# Side-chain replacements in an antibody Fv against an Escherichia coli DUF559 protein

A loop valine, flanked by a proline and an asparagine, was the most distinctive residue of this site on the DUF559 domain-containing protein from Escherichia coli. Both chains of the starting antibody Fv gathered around it. All structures and outcomes here were computed rather than measured, with each effect obtained by comparing predicted interfaces.

Target sequence: MRDNCKNMIRKRYEHAGLTMYEKLKGVKLIRQYPVDVAGNKYFIDGYDPVNNVAVEIDESHHKRQVKSDAIRQKRIEDYLGCKFFRCAIS

Starting Fv: VH: QVQLVQSGAEVRKPGASVTVSCKTSGYTFGHRNLVWVRQAPGQGLEWMGVIVVRPGIEYFAQKFKGRVTLTRDTSTSTVFMELSSLRSDDTAIYYCARKVLPKGLRGNGSILVFWGQGTLVTVSS VL: DIVMTQSPLSLPVTPGEAASISCRSSQSVLFFGDLTYLDWYLQKPGQSPQLLIYLASNRFTGVPHRFSGSGSGTEFTLKISRVEAEDVGVYYCMQRFSYITFGQGTKVEIK

Co-folded model of the target and the binder:
Amino acid sequence: MRDNCKNMIRKRYEHAGLTMYEKLKGVKLIRQYPVDVAGNKYFIDGYDPVNNVAVEIDESHHKRQVKSDAIRQKRIEDYLGCKFFRCAIS
Amino acid sequence: QVQLVQSGAEVRKPGASVTVSCKTSGYTFGHRNLVWVRQAPGQGLEWMGVIVVRPGIEYFAQKFKGRVTLTRDTSTSTVFMELSSLRSDDTAIYYCARKVLPKGLRGNGSILVFWGQGTLVTVSS
Amino acid sequence: DIVMTQSPLSLPVTPGEAASISCRSSQSVLFFGDLTYLDWYLQKPGQSPQLLIYLASNRFTGVPHRFSGSGSGTEFTLKISRVEAEDVGVYYCMQRFSYITFGQGTKVEIK
Repeated sequence: MRDNCKNMIRKRYEHAGLTMYEKLKGVKLIRQYPVDVAGNKYFIDGYDPVNNVAVEIDESHHKRQVKSDAIRQKRIEDYLGCKFFRCAIS
Repeated sequence: QVQLVQSGAEVRKPGASVTVSCKTSGYTFGHRNLVWVRQAPGQGLEWMGVIVVRPGIEYFAQKFKGRVTLTRDTSTSTVFMELSSLRSDDTAIYYCARKVLPKGLRGNGSILVFWGQGTLVTVSS
Repeated sequence: DIVMTQSPLSLPVTPGEAASISCRSSQSVLFFGDLTYLDWYLQKPGQSPQLLIYLASNRFTGVPHRFSGSGSGTEFTLKISRVEAEDVGVYYCMQRFSYITFGQGTKVEIK
């Protein structure tokens, strides 16, 4: 029960954050954009291919390891040459 | 040395299709997005669309939706822009352009630095 | 779509004089106080466009210091402090906040 509610809440925040970005910027994002960097598979929450922006919705209390996220971001940035836009929802 | 070399001038009749190629060199083909821009005689620049070369996802300006197809051939590092159902007002110079993030400017988004030489497409009866 | 409006559309100048080109966007191209998604291009006669200024005010590599950009939100200016003969051509502002649109162009020529 708690896992279902937590997953539902997380997916709701991600969808809302990406939708707000799309509305404010006037663009469409590719949701869950796959990136494979030397066998490391990543999924970007929302990708804008026109301006080459990786949009990520971050929960402020969270789950991600700080060092691991920095490595992931750098690998994706080096691979795509993209800008990261992080949106914290708390 | 990044270079974008486009195919030669084309003449077509209304209702036909045309394909313009853009061959890229001096960078890894699969890591960069290519943009297509056109310019009618005596007119300004007009964005047509973008291809994400890997995995080959396309976006088009609303004006060209349904008439433009962007494709790629990774073995030749070439992108193709096909415009169908040509009209006389499609007469223009067609440019491909490469998005790039200069080293040290990471996080500022991609900018259009390298442009092909342009391809004149003339549509006349 | 974001409409980009340039003024003037034609700008005859005497060599050595300053030139100023305005660009207005129909909505803000500044996103959450982050970046101002506005670039300037020069298209010299018979050539492809070349980047001059990116993100409103940053000179691209190799662009002479006589070129400067300013503005944010909806109002932008490109200035050329001392126009030289090689500066003739059509100047375009371009937004990449929401997809891509160009201004109509400003033709700079020696009078």

Numbering runs sequentially along each chain and follows no antibody scheme. Binder residues carry the prefix VH or VL, and unprefixed residues belong to the target.

At the start, target V50 lay against VH W47, VH V50, VH Y59, VL Y99 and VL I100. CDR-H2 also covered target I30 and Y33, while CDR-L1 reached Y21, L24, K25, K83 and F85. Each step was made on the best design so far, called the parent, and compared with it.

Step 1. VH Y59G weakened predicted binding. The CDR-H2 tyrosine had rested against target I30, P49 and V50, and with glycine the model found no reliable pose. Removing the ring probably left this nonpolar patch uncovered, and the replacement was dropped.

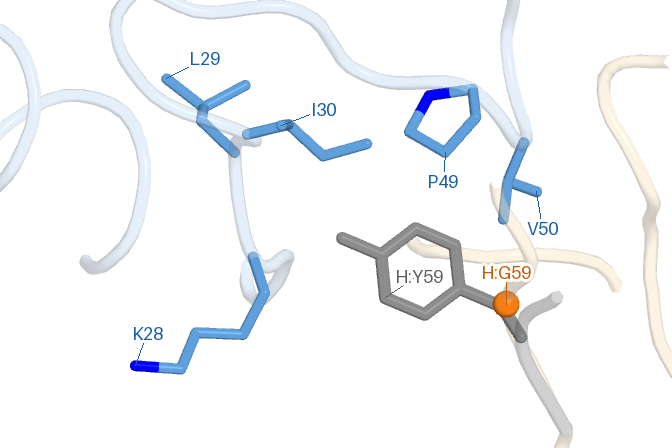
VH Y59G near target K28, I30, P49 and V50, with the old side chain in gray, the new one in orange and target residues in blue. In every panel, a dashed line is a polar contact in that particular model; a bond that most other predictions lack is treated as absent in the text.

Step 2. VH R106D with VL R96S made the Fv far less likely to bind, by the model. The CDR-H3 arginine had lain against target E77, and the backbone of the CDR-L3 arginine had hydrogen-bonded to N51. The variant could not be placed with confidence. An aspartate near E77 might be repelled, but this step could not apportion the loss between the replacements. Neither was kept.

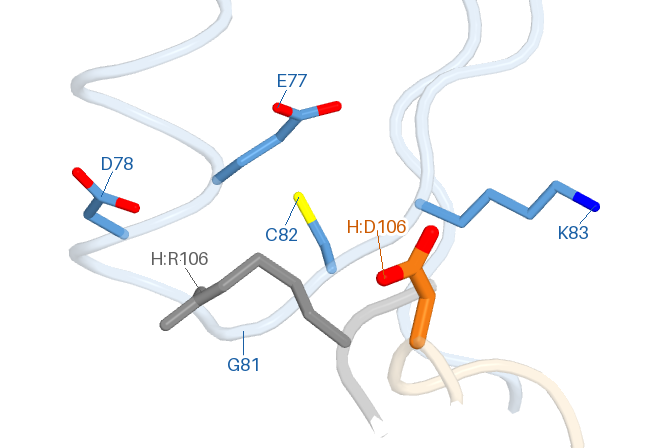
VH R106D beside target E77, D78 and K83.

Step 3. With VH K99Q, the modelled interaction got stronger. Glutamine preserved the hydrogen bond from this CDR-H3 position to the backbone of target V50. VH V50 gained contact with P49 and VH V52 with Y47, while VL F32 lost L24. A neutral donor may be cheaper to bury than lysine, whose charge holds water tightly. This design became the parent.

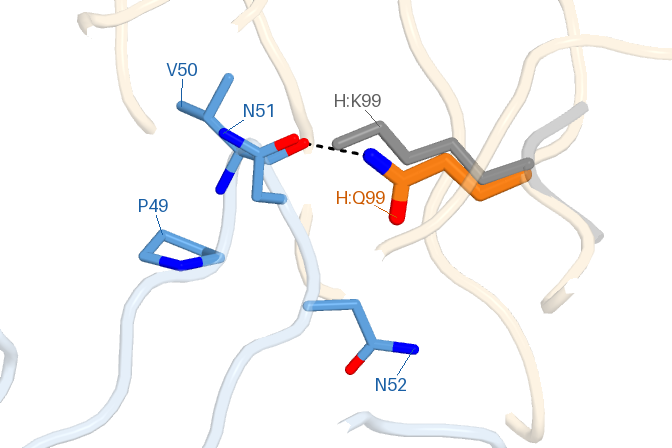
VH K99Q with target P49, V50, N51 and N52.

Step 4. VH R54Y left predicted binding about the same. The backbone of this CDR-H2 residue still hydrogen-bonded to target Y33, although the arginine's bond to Y79 disappeared, as did a backbone bond from VL F97 to K25. The arginine side chain apparently contributed little. The parent stayed.

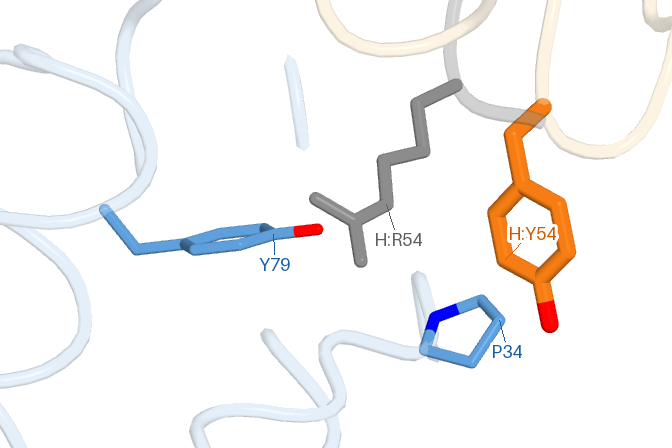
VH R54Y near target P34 and Y79.

Step 5. Pairing VH I57L with VH N108D made no clear difference to the modelled interaction. In CDR-H2, leucine kept the contact with target I30 and added Y33. In CDR-H3, aspartate only grazed K83, as asparagine had, so the new charge formed no salt bridge. VL Y99 lost its contact with V50, and the pair was set aside.

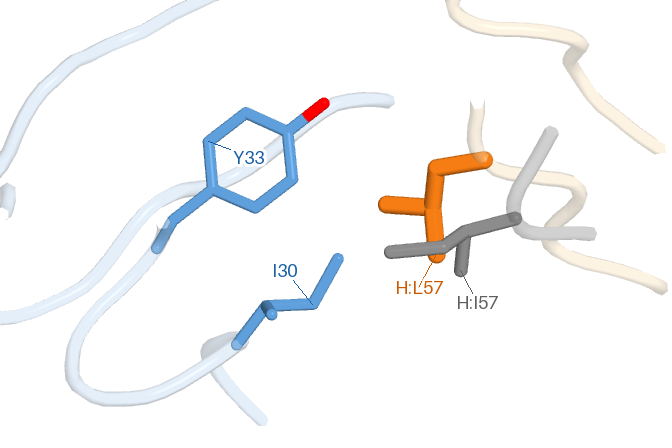
VH I57L beside target I30 and Y33.

Step 6. After VH H31S, the Fv was expected to bind about as well as the parent, which was retained. Both histidine and serine merely brushed target Y79 and L80, suggesting that this CDR-H1 position was peripheral. Elsewhere, VH Y59 gained contact with V50, while VH V52 lost Y47 and VL R96 lost some of its hold on N51.

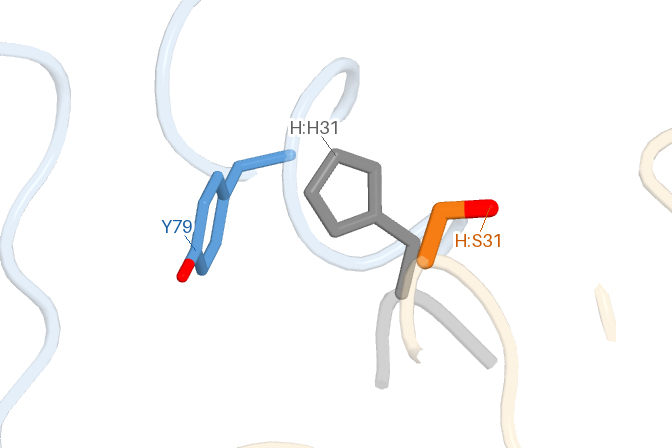
VH H31S next to target Y79.

Step 7. VH S110R was predicted to destabilize the complex severely. The CDR-H3 serine had made a backbone-to-backbone hydrogen bond with target N51 and another hydrogen bond to N52, whereas arginine gave no dependable pose. A long, charged side chain probably could not be accommodated so close to the target loop. It was discarded.

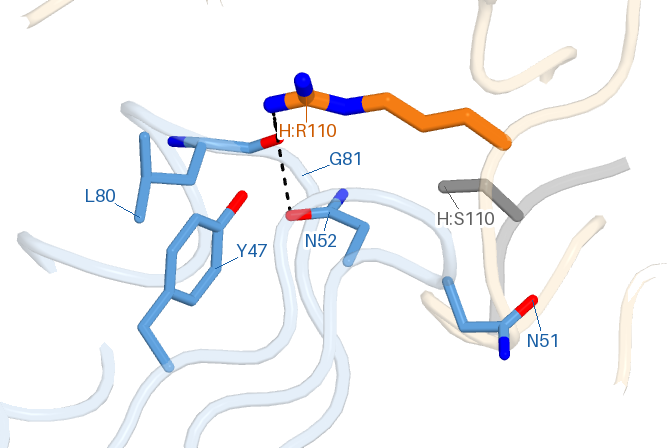
VH S110R among target Y47, N51, N52, L80 and G81.

Step 8. With VL F31G, predicted binding was much weaker. This CDR-L1 ring had touched target Y21, L24, K25 and F85, bridging a helix and a strand, and without it the model could not settle on a pose. Glycine offers no comparable nonpolar surface and may also have loosened the loop. The phenylalanine stayed.

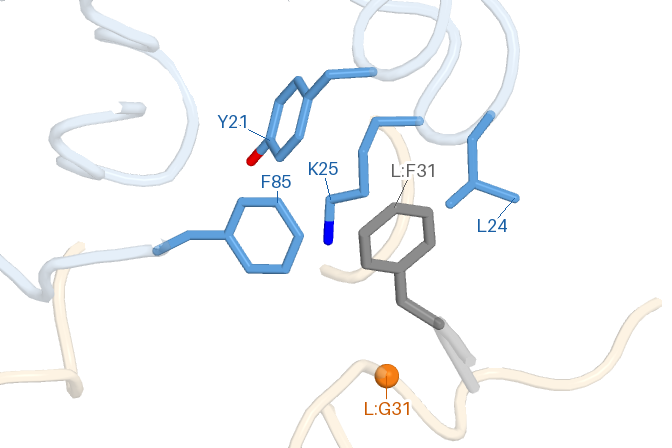
VL F31G facing target Y21, L24, K25 and F85.

Step 9. VL F97L was expected to give a weaker binder. In CDR-L3, phenylalanine had covered target L24 and K25 and made a backbone hydrogen bond to K25; leucine retained only the packing against K25. VL F32 picked up L24, while VL R96 stopped packing against N51. The smaller side chain seemingly fitted the helix less well, and it was not kept.

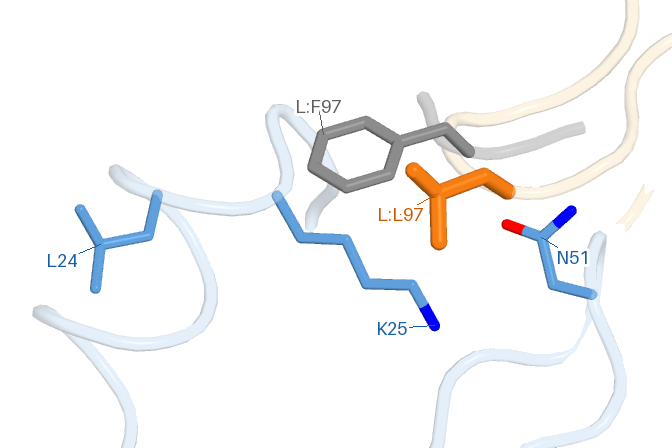
VL F97L with target L24, K25 and N51.

Step 10. The modelled interaction was essentially unchanged by VL D34N. The CDR-L1 aspartate had formed a salt bridge with target K83, whereas asparagine made no lasting contact. Exposed salt bridges often yield little because water competes for both charges, and a new contact between VL F32 and L24 may also have compensated. The parent stood.

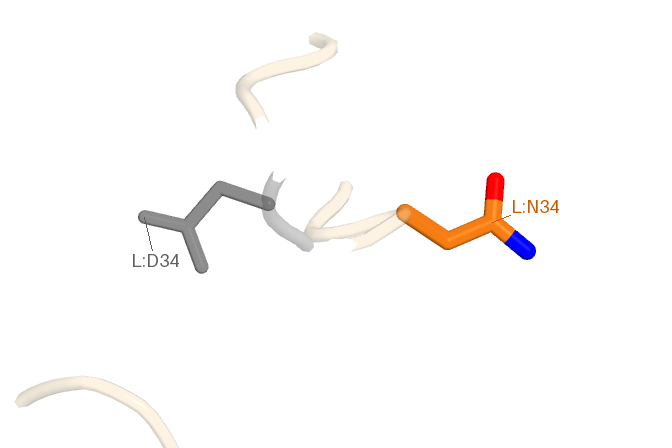
VL D34N, with the old binder laid onto the new pose and no target residue near enough to draw.

Step 11. VH R54F neither strengthened nor weakened predicted binding appreciably. Like tyrosine in step 4, phenylalanine kept the backbone hydrogen bond to target Y33 and gave up the bond to Y79. This reinforced the inference that the Y79 bond was dispensable, though the arginine remained in the parent.

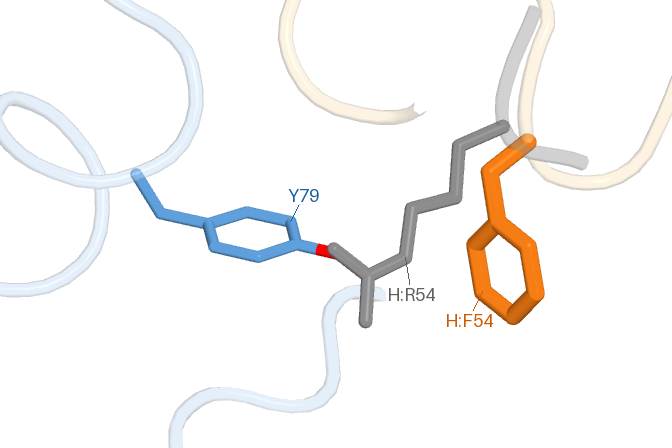
VH R54F beside target Y79.

Step 12. By the model, VL G33Q left the Fv about as likely to bind as before. Neither glycine nor glutamine at this CDR-L1 position engaged the target consistently. VH I57 gained contact with Y33 and VL Y99 lost V50. There seemed to be room for a side chain, but glutamine found no partner and was not adopted.

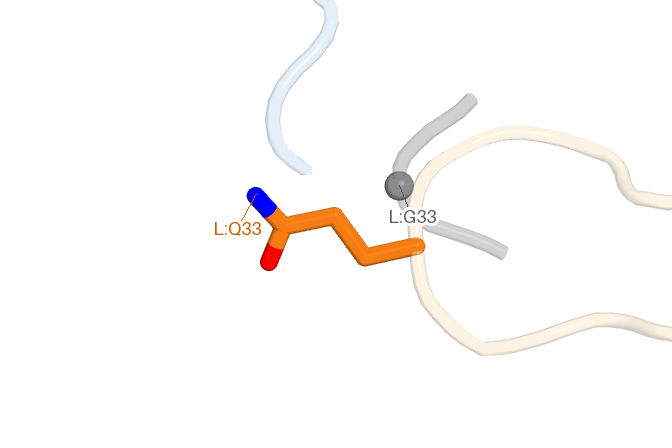
VL G33Q, with the old binder superimposed on the new pose and no target residue within drawing range.

Step 13. VL R96I together with VL F97W made the modelled interaction far weaker. Isoleucine kept the backbone hydrogen bond to target N51 but lost arginine's other hydrogen bond and its packing there. Tryptophan reproduced phenylalanine's contacts with L24 and K25. VH contacts with Y47 and P49 were lost, despite gains at V50, E77 and L24. The looser hold on N51 was a plausible cause, although tryptophan's bulk could not be excluded. Both were dropped.

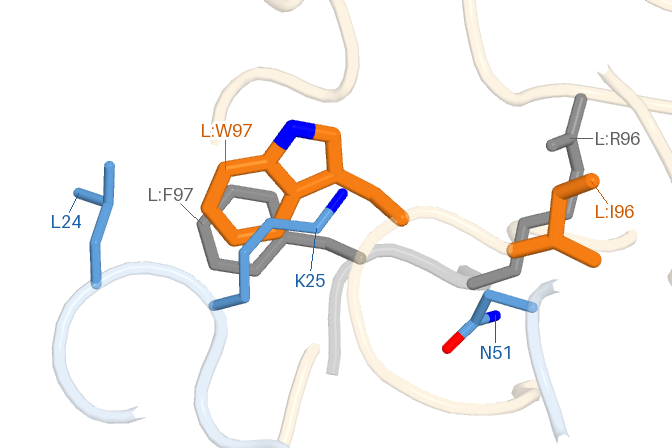
VL R96I and VL F97W near target L24, K25 and N51.

Step 14. VL R96S on its own was predicted to destabilize the complex greatly. Arginine had both hydrogen-bonded to target N51 and lain against it, and serine yielded no trustworthy pose. Serine was probably too short to do the same work. This replacement could have sufficed for the loss in step 2, leaving the effect of VH R106D unresolved. The parent was kept.

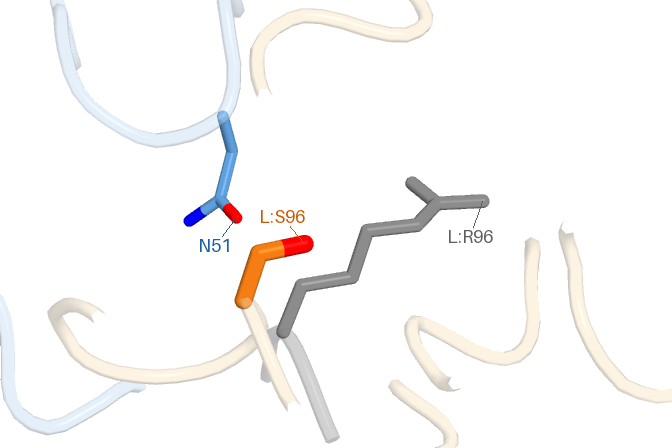
VL R96S next to target N51.

Step 15. The Fv carrying VH I57E and VH S110L was expected to be a stronger binder. Glutamate only skimmed target I30, where isoleucine had packed, and leucine exchanged serine's hydrogen bonds to N51 and N52 for nonpolar contact with V50. The pose shifted: VH R54 met L80 and VH P55 met I30 and P49, while VH N33 lost its bonds to Y47 and P49 and VH V50 left P49. Uncharged leucine may have suited the valine loop where arginine had not, but neither replacement was tested alone. Both entered the new parent.

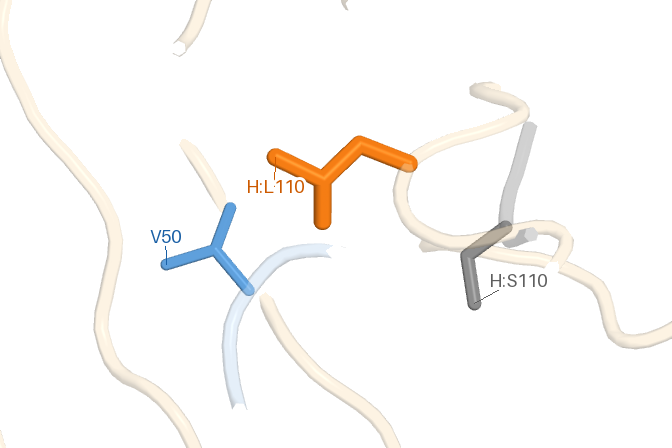
VH S110L beside target V50, with the old binder laid onto the new pose.

Step 16. Combining VH L110I with VL F97I weakened predicted binding. VH I110 still touched target V50. VL I97 lost the ring's contact with K25 and made a backbone hydrogen bond to N51, while VL F32 took up K25. The result echoed the loss of the same ring in step 9, although isoleucine's branching in CDR-H3 might also have mattered. Neither was carried forward.

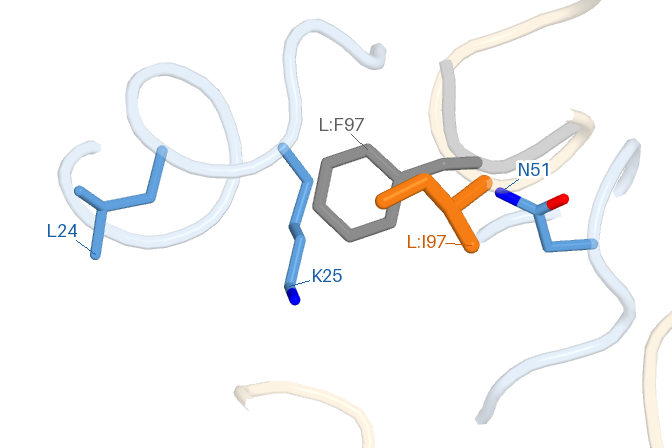
VL F97I with target L24, K25 and N51.

Step 17. With VH G107D and VL R96N, the model judged the Fv less likely to bind. The CDR-H3 glycine had shared a backbone hydrogen bond with target G81; aspartate instead lay against K83, and VH R106 lost G81 too. VL N96 made only glancing contact with N51, as arginine did in this parent. Gains elsewhere at V50 and K25 did not compensate. Glycine may have permitted a close backbone approach, but earlier replacements of VL R96 had also fared poorly, so either could have been responsible. The parent remained.

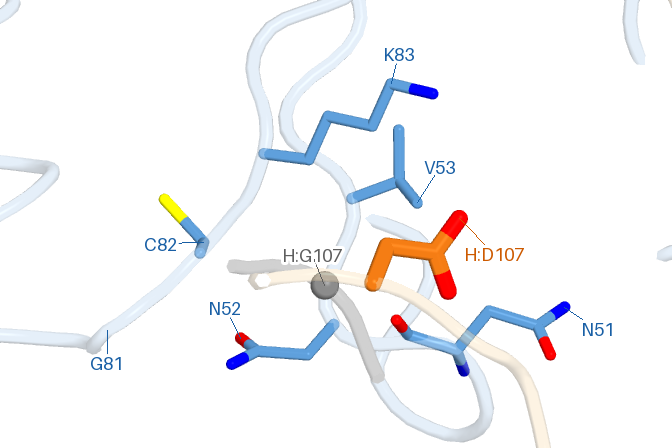
VH G107D near target N51, N52, G81 and K83.

Step 18. VL G33D was predicted to stabilize the complex. Where glycine had made no steady contact, aspartate formed a salt bridge with target K83 and rested against F85. The pose moved again, restoring the bond from VH N33 to the P49 backbone and bringing VH W47 and VH V50 onto target V50. VH R54 left L80, and VH P55 left I30 and Y33. Since glutamine had made no difference here, albeit in an earlier parent, the negative charge was the likely advantage. The replacement was kept.

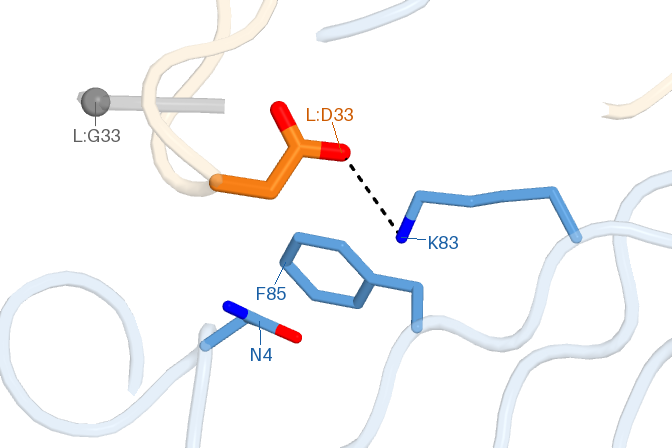
VL G33D with target N4, K83 and F85, the old binder overlaid on the new pose.

The design from step 18 was the best overall, carrying VH I57E, VH K99Q, VH S110L and VL G33D. Its predicted binding was far stronger than that of the starting Fv, and its interface was modelled with confidence.

Final Fv: VH: QVQLVQSGAEVRKPGASVTVSCKTSGYTFGHRNLVWVRQAPGQGLEWMGVIVVRPGEEYFAQKFKGRVTLTRDTSTSTVFMELSSLRSDDTAIYYCARQVLPKGLRGNGLILVFWGQGTLVTVSS VL: DIVMTQSPLSLPVTPGEAASISCRSSQSVLFFDDLTYLDWYLQKPGQSPQLLIYLASNRFTGVPHRFSGSGSGTEFTLKISRVEAEDVGVYYCMQRFSYITFGQGTKVEIK

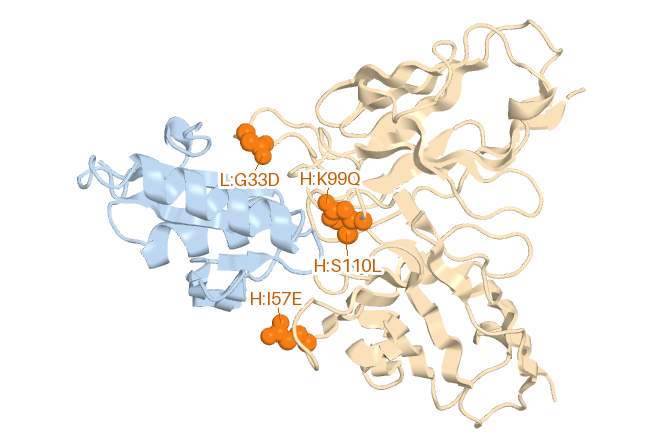
The whole final complex, with the target in pale blue, the binder in pale orange and the side chains that differ from the start as orange spheres.

The predictions favored a binder that enclosed target P49 and V50 with aromatic and aliphatic side chains, supplied by VH W47, VH V50, VH V52, VH Y59 and VL Y99. They also favored phenylalanines against the target helix, with VL F31 spanning Y21, L24, K25 and nearby F85, and VL F97 on K25.

Along the target loop, the model preferred arginine at VL 96 beside N51, a neutral hydrogen-bonding glutamine at VH 99, and leucine at VH 110 in combination with glutamate at VH 57. In the final pose, VH Q99 bonded to N52 and the G81 backbone, VH L110 lay against N51, and VH E57 bonded to Y33. An aspartate at VL 33 suited target K83, whereas the replacements tried at VH 31, VH 54 and VL 34 mattered little.

The predictions argued against shrinking VH Y59, VL F31 or VL F97, replacing VL R96, or putting arginine at VH 110. Less certainly, they also favored keeping glycine at VH 107.